User: An arginine on one helix of my target, a STAS domain-containing protein from Burkholderiales, meets two aspartates of an antibody Fv.
The target is: MNATPKPARAPEVGDTLLRLPATVQLANASALWREWESKLRAEAAGVSAQAGREVRLNAAELTAFDSSALSLLLSCARLCRQHGLNLEVHSAPPALRDLARLYGLDVLLWPGAVPA
The starting Fv is: VH: EVQLVQSGAEVKKPGESLKISCKGSGYTFTDDIIGWVRQMPGKGLEWMGMILPDFDLIYYSEKFKVQVTISADKSISTAYLQWSSLKASDTAMYYCARLDIYTGIAGAYWGQGTLVTVSS VL: DIVMTQTPLSLSVTPGQPASISCRSSQSLLRSNGKNRLHWYLQKPGQSPQLLIYEASNRLSGVPDRFSGSGSGTDFTLKISRVEAEDVGVYYCMQTVQLPYTFGQGTKVEIK

A model of the two together, with the target as the first chain:
């Protein structure tokens, strides 16, 4: 008769499906993308099916990286865009955002960021 | 094998329009940035701007921002450089080059160049 | 814009002798990760530029070991230990530390 929807679980700090590991560099970036692609497709499909607008990715643990980390993030952003969604990167180290600026990618990955 | 193949040389008159192309192969065109570089006769290299086709992200050097249009057609792996009204000062060699975000290496691959001559 | 200054602008070298080219930037090219975003290219006569050295000191695969890059921050050097006839052309340094990317003026290397 009445189907009561389950209450949505309140999000917790760091409670996201996708978390960058501490190290994302040339040597491991391809393997990370292969591991993540299917998870990200599932997350994007679920968010889209619920009329959501973004997929959240947590970068709080990231400490060692090179430009391949940007390539990984762009692969994630492309997949989200294919589902009509935005990628939101949270808790990124300042050095990663600085690296993105070198390629003009900061406006894509962190839209609406306010300069200090 | 990675290749960037550009359209052929052009001889134009001032005021004419022109669109030159850079076709990529041997890699996923939509995963990298394609940049454009101008070389005026007897002069050095000047970076003009770049495009990442999958995101419609285009950046121009301020000098070139109102003079040219950078675009791409990702369905045929091709980037474009376009003028709506050529000037004699646009006479130059134009190169495309690949910026590889994954490796952080700029300009490991270049097109063969397109010579544009604009004269009365 | 970051200004890249090359010296000398022209260099005439006896075959088999060393050559050295300087590139100075108006701002530091050193990133917090310890990498200098400075690259060296050779444009042989009638050809497209080709990458020789990336990130100041790394030779691209297939580039002869007589080419070496050094320097950090604002001062960089490309050395050719023994110049050969095939090394003739114009050498450019380029920075990719911030947009817009910029090249040095070029150094023309000739055999005398």
């Amino acid at each position: 008769m009445n189907a009561t929807p389950k209450p949505a679980r309140a999000p917790e700090v760091g409670d996201t499906l996708l978390r960058l590991p501490a190290t994302v560099q040339l040597a491991n970036a391809s393997a990370l993308w292969r591991e993540w692609e299917s998870k990200l497709r599932a997350e994007a499909a679920g968010v889209s099916a619920q009329a959501g607008r973004e997929v959240r990715l947590n970068a709080a643990e990231l400490t060692a990286f090179d430009s391949s980390a940007l390539s990984l993030l762009l692969s994630c952003a492309r997949l989200c865009r294919q589902h009509g969604l935005n990628l939101e990167v949270h808790s990124a180290p300042p050095a990663l955002r600085d690296l993105a600026r070198l390629y003009g990618l900061d406006v894509l990955l962190w839209p609406g960021a306010v300069p200090a | 094998e990675v290749q960037l193949v550009q359209s052929g040389a052009e001889v134009k008159k001032p005021g004419e329009s022109l669109k030159i192309s850079c076709k990529g192969s041997g890699y996923t065109f939509t995963d990298d940035i394609i940049g454009w570089v101008r070389q005026m006769p007897g002069k050095g290299l000047e970076w003009m701007g770049m495009i990442l086709p999958d995101f419609d992200l285009i950046y121009y050097s301020e000098k070139f921002k109102v003079q040219v249009t950078i675009s791409a057609d990702k369905s045929i792996s091709t980037a474009y450089l376009q003028w709506s009204s050529l000037k004699a000062s646009d006479t130059a060699m134009y190169y495309c080059a690949r910026l590889d975000i994954y490796t952080g290496i700029a300009g490991a691959y270049w097109g063969q160049g397109t010579l544009v001559t604009v004269s009365s | 814009d970051i200004v890249m200054t090359q010296t000398p602008l022209s260099l005439s070298v006896t075959p088999g002798q060393p050559a050295s080219i300087s590139c100075r930037s108006s701002q530091s090219l050193l990133r917090s990760n310890g990498k200098n975003r400075l690259h060296w290219y050779l444009q042989k006569p009638g050809q497209s530029p080709q990458l020789l050295i990336y990130e100041a000191s790394n030779r691209l695969s297939g580039v002869p070991d007589r080419f070496s890059g050094s320097g950090s921050g604002t001062d960089f050097t490309l050395k050719i230990s023994r110049v050969e006839a095939e090394d003739v052309g114009v050498y450019y340094c380029m920075q990719t530390v911030q947009l817009p990317y910029t090249f040095g003026q070029g150094t023309k290397v000739e055999i005398k």
What surrounds that arginine?

Expert: Target R78 forms salt bridges with VH D31 and D54, beside a nonpolar surface that includes target L74, L102, Y103 and L105. All structures and binding outcomes here are computed, not measured. Numbering runs sequentially along each chain, and each mutant is compared with the template, the best design so far.

User: VH F55 in CDR-H2 lies against target L74, A77, R78, R81 and L108. How would you describe the impact of F55Q on binding?

Expert: Strongly negative, the predictions say. No reliable pose emerges. Glutamine probably cannot replace a ring that covers leucines and the aliphatic stems of arginines.

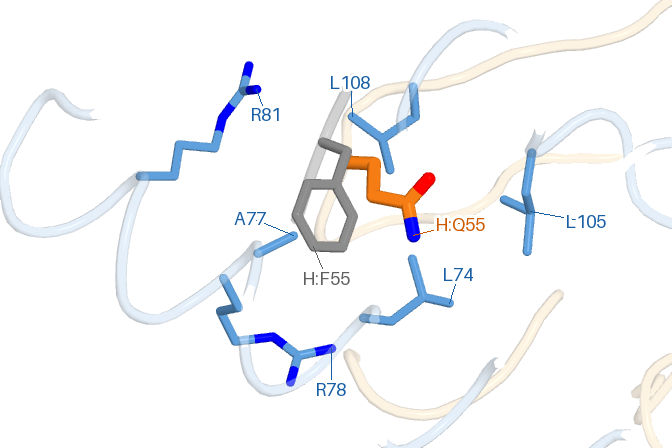
VH F55Q overlaid on the template's pose, with the old side chain gray, the new one orange, and target L74, A77, R78, R81, L105 and L108 blue. These views use one predicted model apiece and draw its polar contacts as dashes; the description keeps to bonds found in a majority of the models.

User: VH I33 in CDR-H1 rests on target Y103. Does I33V weaken or strengthen binding?

Expert: It greatly weakens predicted binding, and the Fv's placement becomes uncertain. Valine is only one carbon smaller, which suggests a closely fitted space.

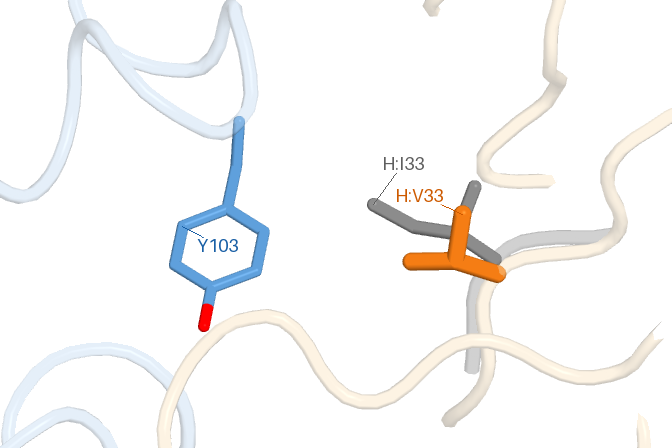
VH I33V overlaid on the template's pose, beside target Y103.

User: Categorise VH F55I, replacing the ring between target L74 and R81: affinity-enhancing, affinity-reducing or affinity-neutral.

Expert: Sharply affinity-reducing, as modelled, with no dependable pose. Isoleucine is nonpolar too, so the ring's flat shape and reach probably matter.

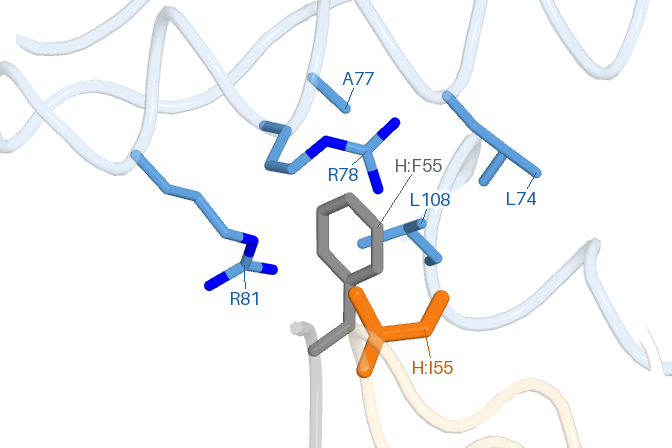
VH F55I with target L74, A77, R78, R81 and L108.

User: VH F55R changes that same ring, next to target R78 and R81. Is this mutant better, worse or the same as the template?

Expert: Far worse in predicted binding. Its contacts are unresolved, but a positive charge would plausibly be repelled by both arginines.

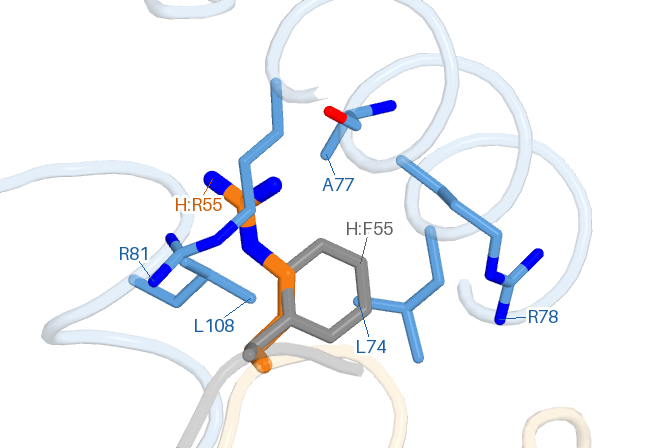
VH F55R on the template's pose, among target L74, A77, R78, R81 and L108.

User: VL Q98 in CDR-L3 only grazes target L102. Is complex formation favoured or disfavoured by Q98K?

Expert: Heavily disfavoured, according to the prediction, which settles on no arrangement. So faint an original contact doesn't explain the loss.

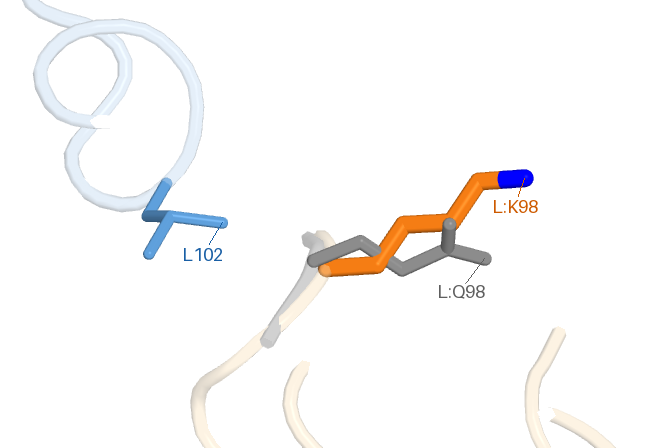
VL Q98K on the template's pose, near target L102.

User: Does VL Q98W, at that same glancing contact with target L102, strengthen or weaken the complex?

Expert: It is predicted to weaken it severely, again without a trustworthy pose. Since lysine and tryptophan both fare badly, glutamine may help shape the loop.

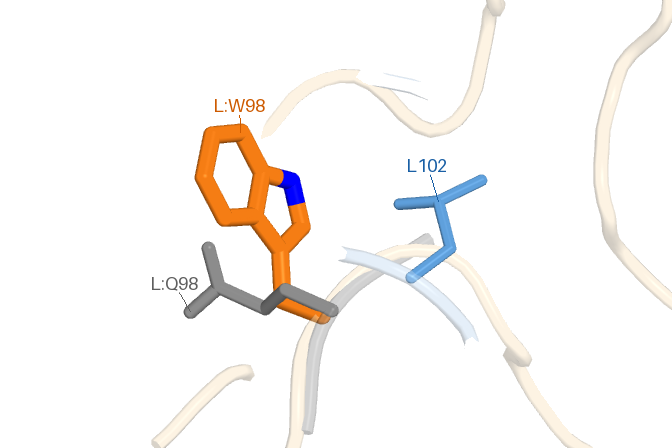
VL Q98W on the template's pose, near target L102.

User: VH L99 in CDR-H3 sits against target Y103. What impact does L99F have?

Expert: A very negative one is expected. The ring cannot be placed with confidence, and it may be too bulky for the space beside that tyrosine.

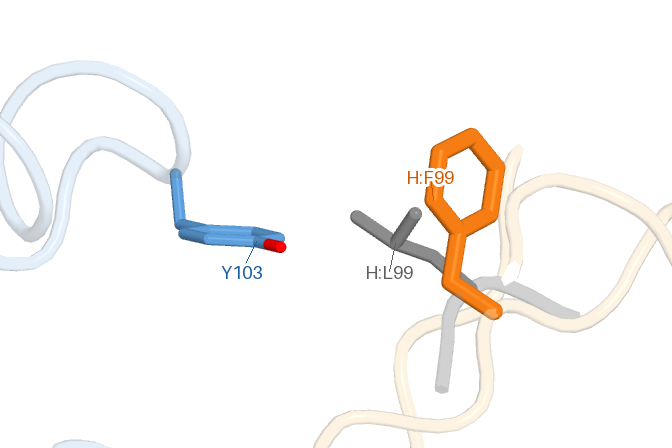
VH L99F superimposed on the template's pose, with target Y103.

User: VH D56 in CDR-H2 has no consistent contact with the target. Does D56S weaken or strengthen binding?

Expert: It weakens computed binding greatly and leaves the pose undetermined. Contacts offer no explanation, though aspartate might support the loop's turn or complement the target's nearby positive charge.

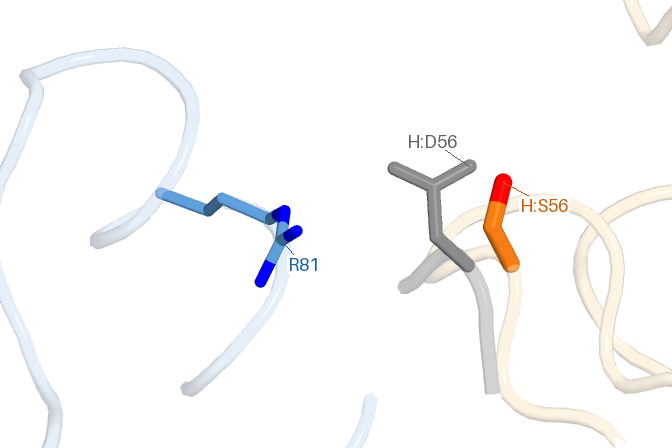
VH D56S on the template's pose, with target R81.

User: VH F55Y adds a hydroxyl to the ring touching target L74, A77, R78, R81 and L108. How would you categorise it?

Expert: As strongly affinity-reducing in the predictions, with no clear pose. The hydroxyl may be crowded or buried without a partner. Taken with glutamine, isoleucine and arginine, this points to a need for a wholly nonpolar ring.

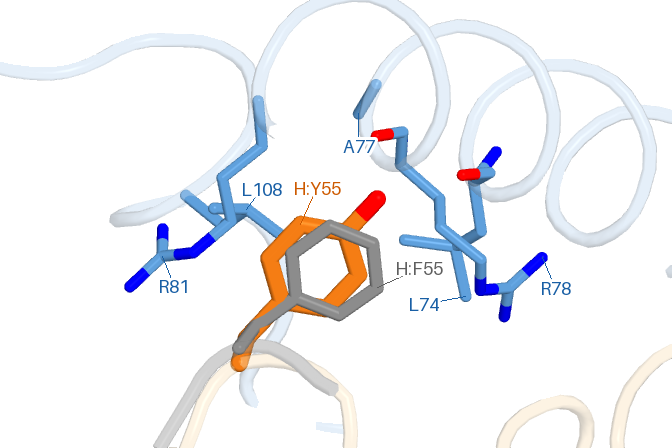
VH F55Y on the template's pose, among target L74, A77, R78, R81 and L108.

User: VL V97 in CDR-L3 just brushes target L102. Is the V97A mutant better, worse or the same?

Expert: Better in predicted binding, so it becomes the template. Alanine still brushes target L102, while VL L99 loses its contact with that leucine. These contacts don't account for the gain; perhaps a smaller side chain lets the loop settle more easily.

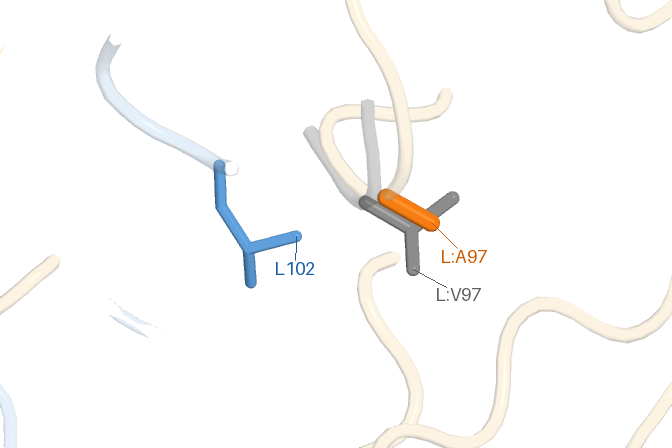
VL V97A beside target L102.

User: VH D54 in CDR-H2 lies along target R78 and forms a salt bridge with it. Is complex formation favoured or disfavoured by D54Q?

Expert: Strongly disfavoured, as computed, and no pose is convincing. Glutamine is longer and neutral, so losing the charge pair is the likely cause.

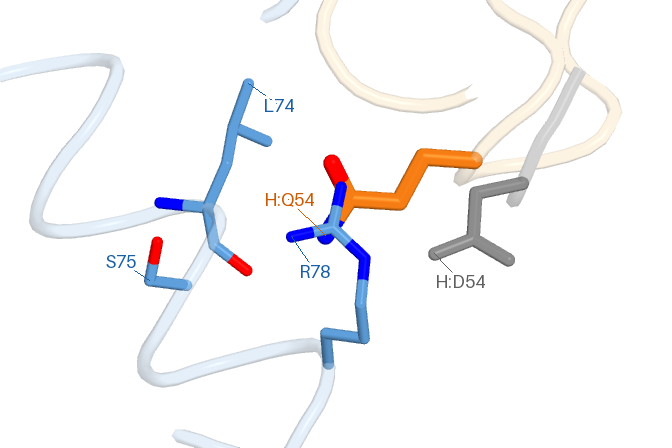
VH D54Q on the template's pose, with target L74, S75 and R78.

User: VH Y102 in CDR-H3 touches target L26, S68 and S71. It hydrogen-bonds to the backbone of L26 and shares a backbone-to-backbone hydrogen bond with S68. Does Y102A strengthen or weaken the complex?

Expert: It strengthens the modelled complex and joins VL V97A in the template. Alanine keeps the contact and backbone bond with target S68 and adds a backbone hydrogen bond to target S67, while VH T103 now reaches target L26. Removing the ring may let the loop's main chain fit the serines better.

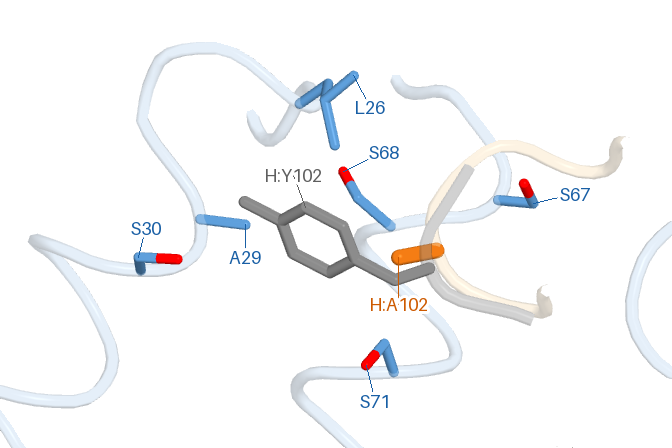
VH Y102A with target L26, A29, S30, S67, S68 and S71.

User: VH L52 in CDR-H2 contacts target L74. How would you describe the impact of L52F?

Expert: Negative, going by the prediction. Phenylalanine touches target L74 and L105, but VH F55 loses target L74, and VH I101 loses target L70 and S71. The ring seems to gain its extra contact by displacing its neighbours.

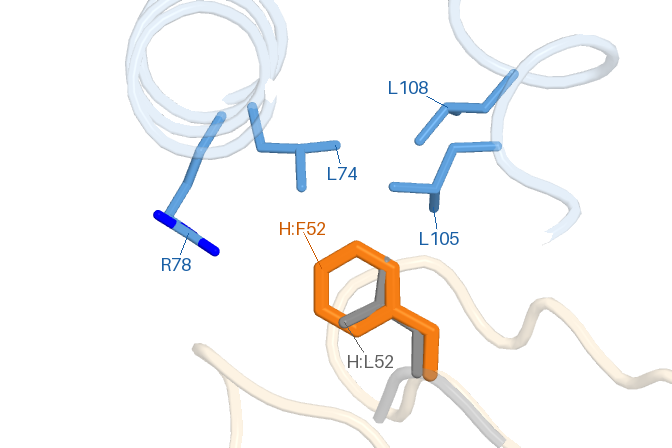
VH L52F with target L74, R78, L105 and L108.

User: Does VH I33W, replacing the isoleucine against target Y103, weaken or strengthen binding?

Expert: It weakens predicted binding by a wide margin. Tryptophan hydrogen-bonds to the backbone of target Y103 and touches target Y103, G104 and L105. VH Y59 gains contact with target G104, and VL R37 now presses against target Y103. However, VH M50 comes off target Y103 and VH L57 off target L105. The added contacts apparently don't repay the disturbed packing, and with valine also poor, isoleucine's size seems to suit this position.

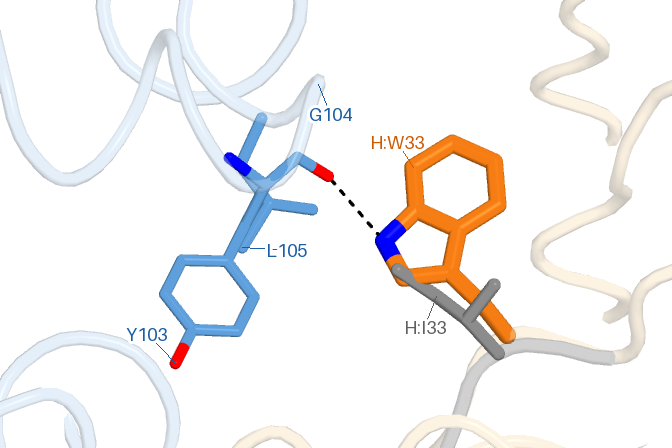
VH I33W with target Y103, G104 and L105.

User: VL R37 in CDR-L1 leans on target L102 and hydrogen-bonds to target Y103. Which affinity category fits R37Y?

Expert: Affinity-enhancing, as predicted, so the template takes it on. Tyrosine keeps the contact with target L102 but not the hydrogen bond, and VH I33 loses contact with target Y103. A neutral ring may suit this leucine better than a partly buried charge does.

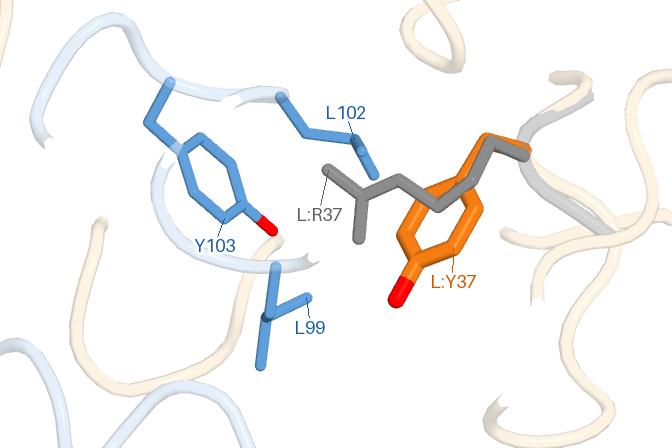
VL R37Y with target L99, L102 and Y103.

User: VH L52V shortens the side chain touching target L74. Is this mutant better, worse or the same as the template?

Expert: About the same in computed binding, so leucine stays. Valine touches target L105 instead of L74, and VH I33 regains target Y103. The position seems to accept a smaller aliphatic side chain more readily than a ring.

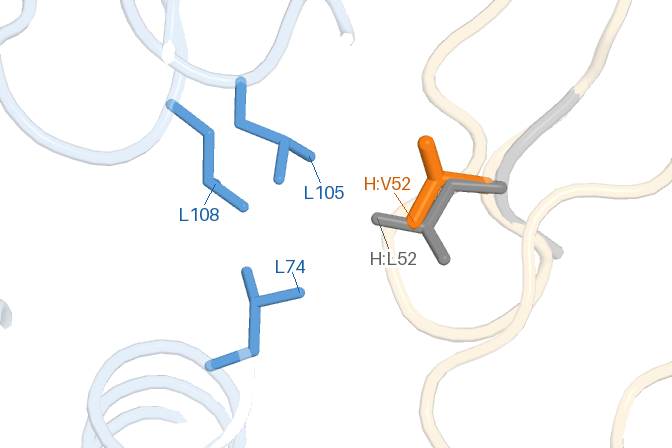
VH L52V with target L74, L105 and L108.

User: Which design ranks highest overall?

Expert: The one carrying VH Y102A + VL R37Y + VL V97A. Its predicted binding is far better than the starting Fv's, and its interface is modelled with confidence.
Its sequence is: VH: EVQLVQSGAEVKKPGESLKISCKGSGYTFTDDIIGWVRQMPGKGLEWMGMILPDFDLIYYSEKFKVQVTISADKSISTAYLQWSSLKASDTAMYYCARLDIATGIAGAYWGQGTLVTVSS VL: DIVMTQTPLSLSVTPGQPASISCRSSQSLLRSNGKNYLHWYLQKPGQSPQLLIYEASNRLSGVPDRFSGSGSGTDFTLKISRVEAEDVGVYYCMQTAQLPYTFGQGTKVEIK

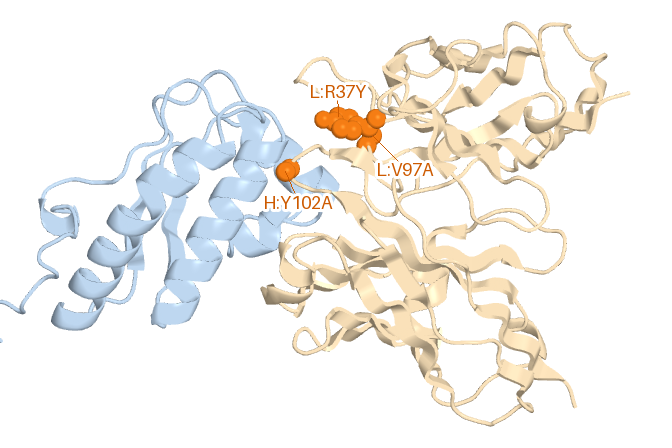
The whole final complex, with the target pale blue, the Fv pale orange and the side chains that differ from the start as orange spheres.

User: What does this target want from a binder?

Expert: Around target R78, the predictions favour acidic partners, VH D31 and D54, with phenylalanine at VH 55 covering the adjoining nonpolar patch. Modest aliphatic side chains suit the neighbouring leucines: leucine or valine at VH 52, alongside VH L57 and I101.

Target Y103 is held by VH M50 and L99. Target L102 meets VL R31, a hydrogen bond from VL Y101 to its backbone, and preferably tyrosine at VL 37. At target S67 and S68, the CDR-H3 backbone supplies the hydrogen bonds, with alanine favoured over tyrosine at VH 102. Alanine is also preferred to valine at VL 97.

The predictions argue against replacing VH F55, neutralising VH D54, or putting large rings at VH 33, 52 or 99. They also favour keeping VH I33, VH D56 and VL Q98, even though these have little or no direct contact with the target in the best design.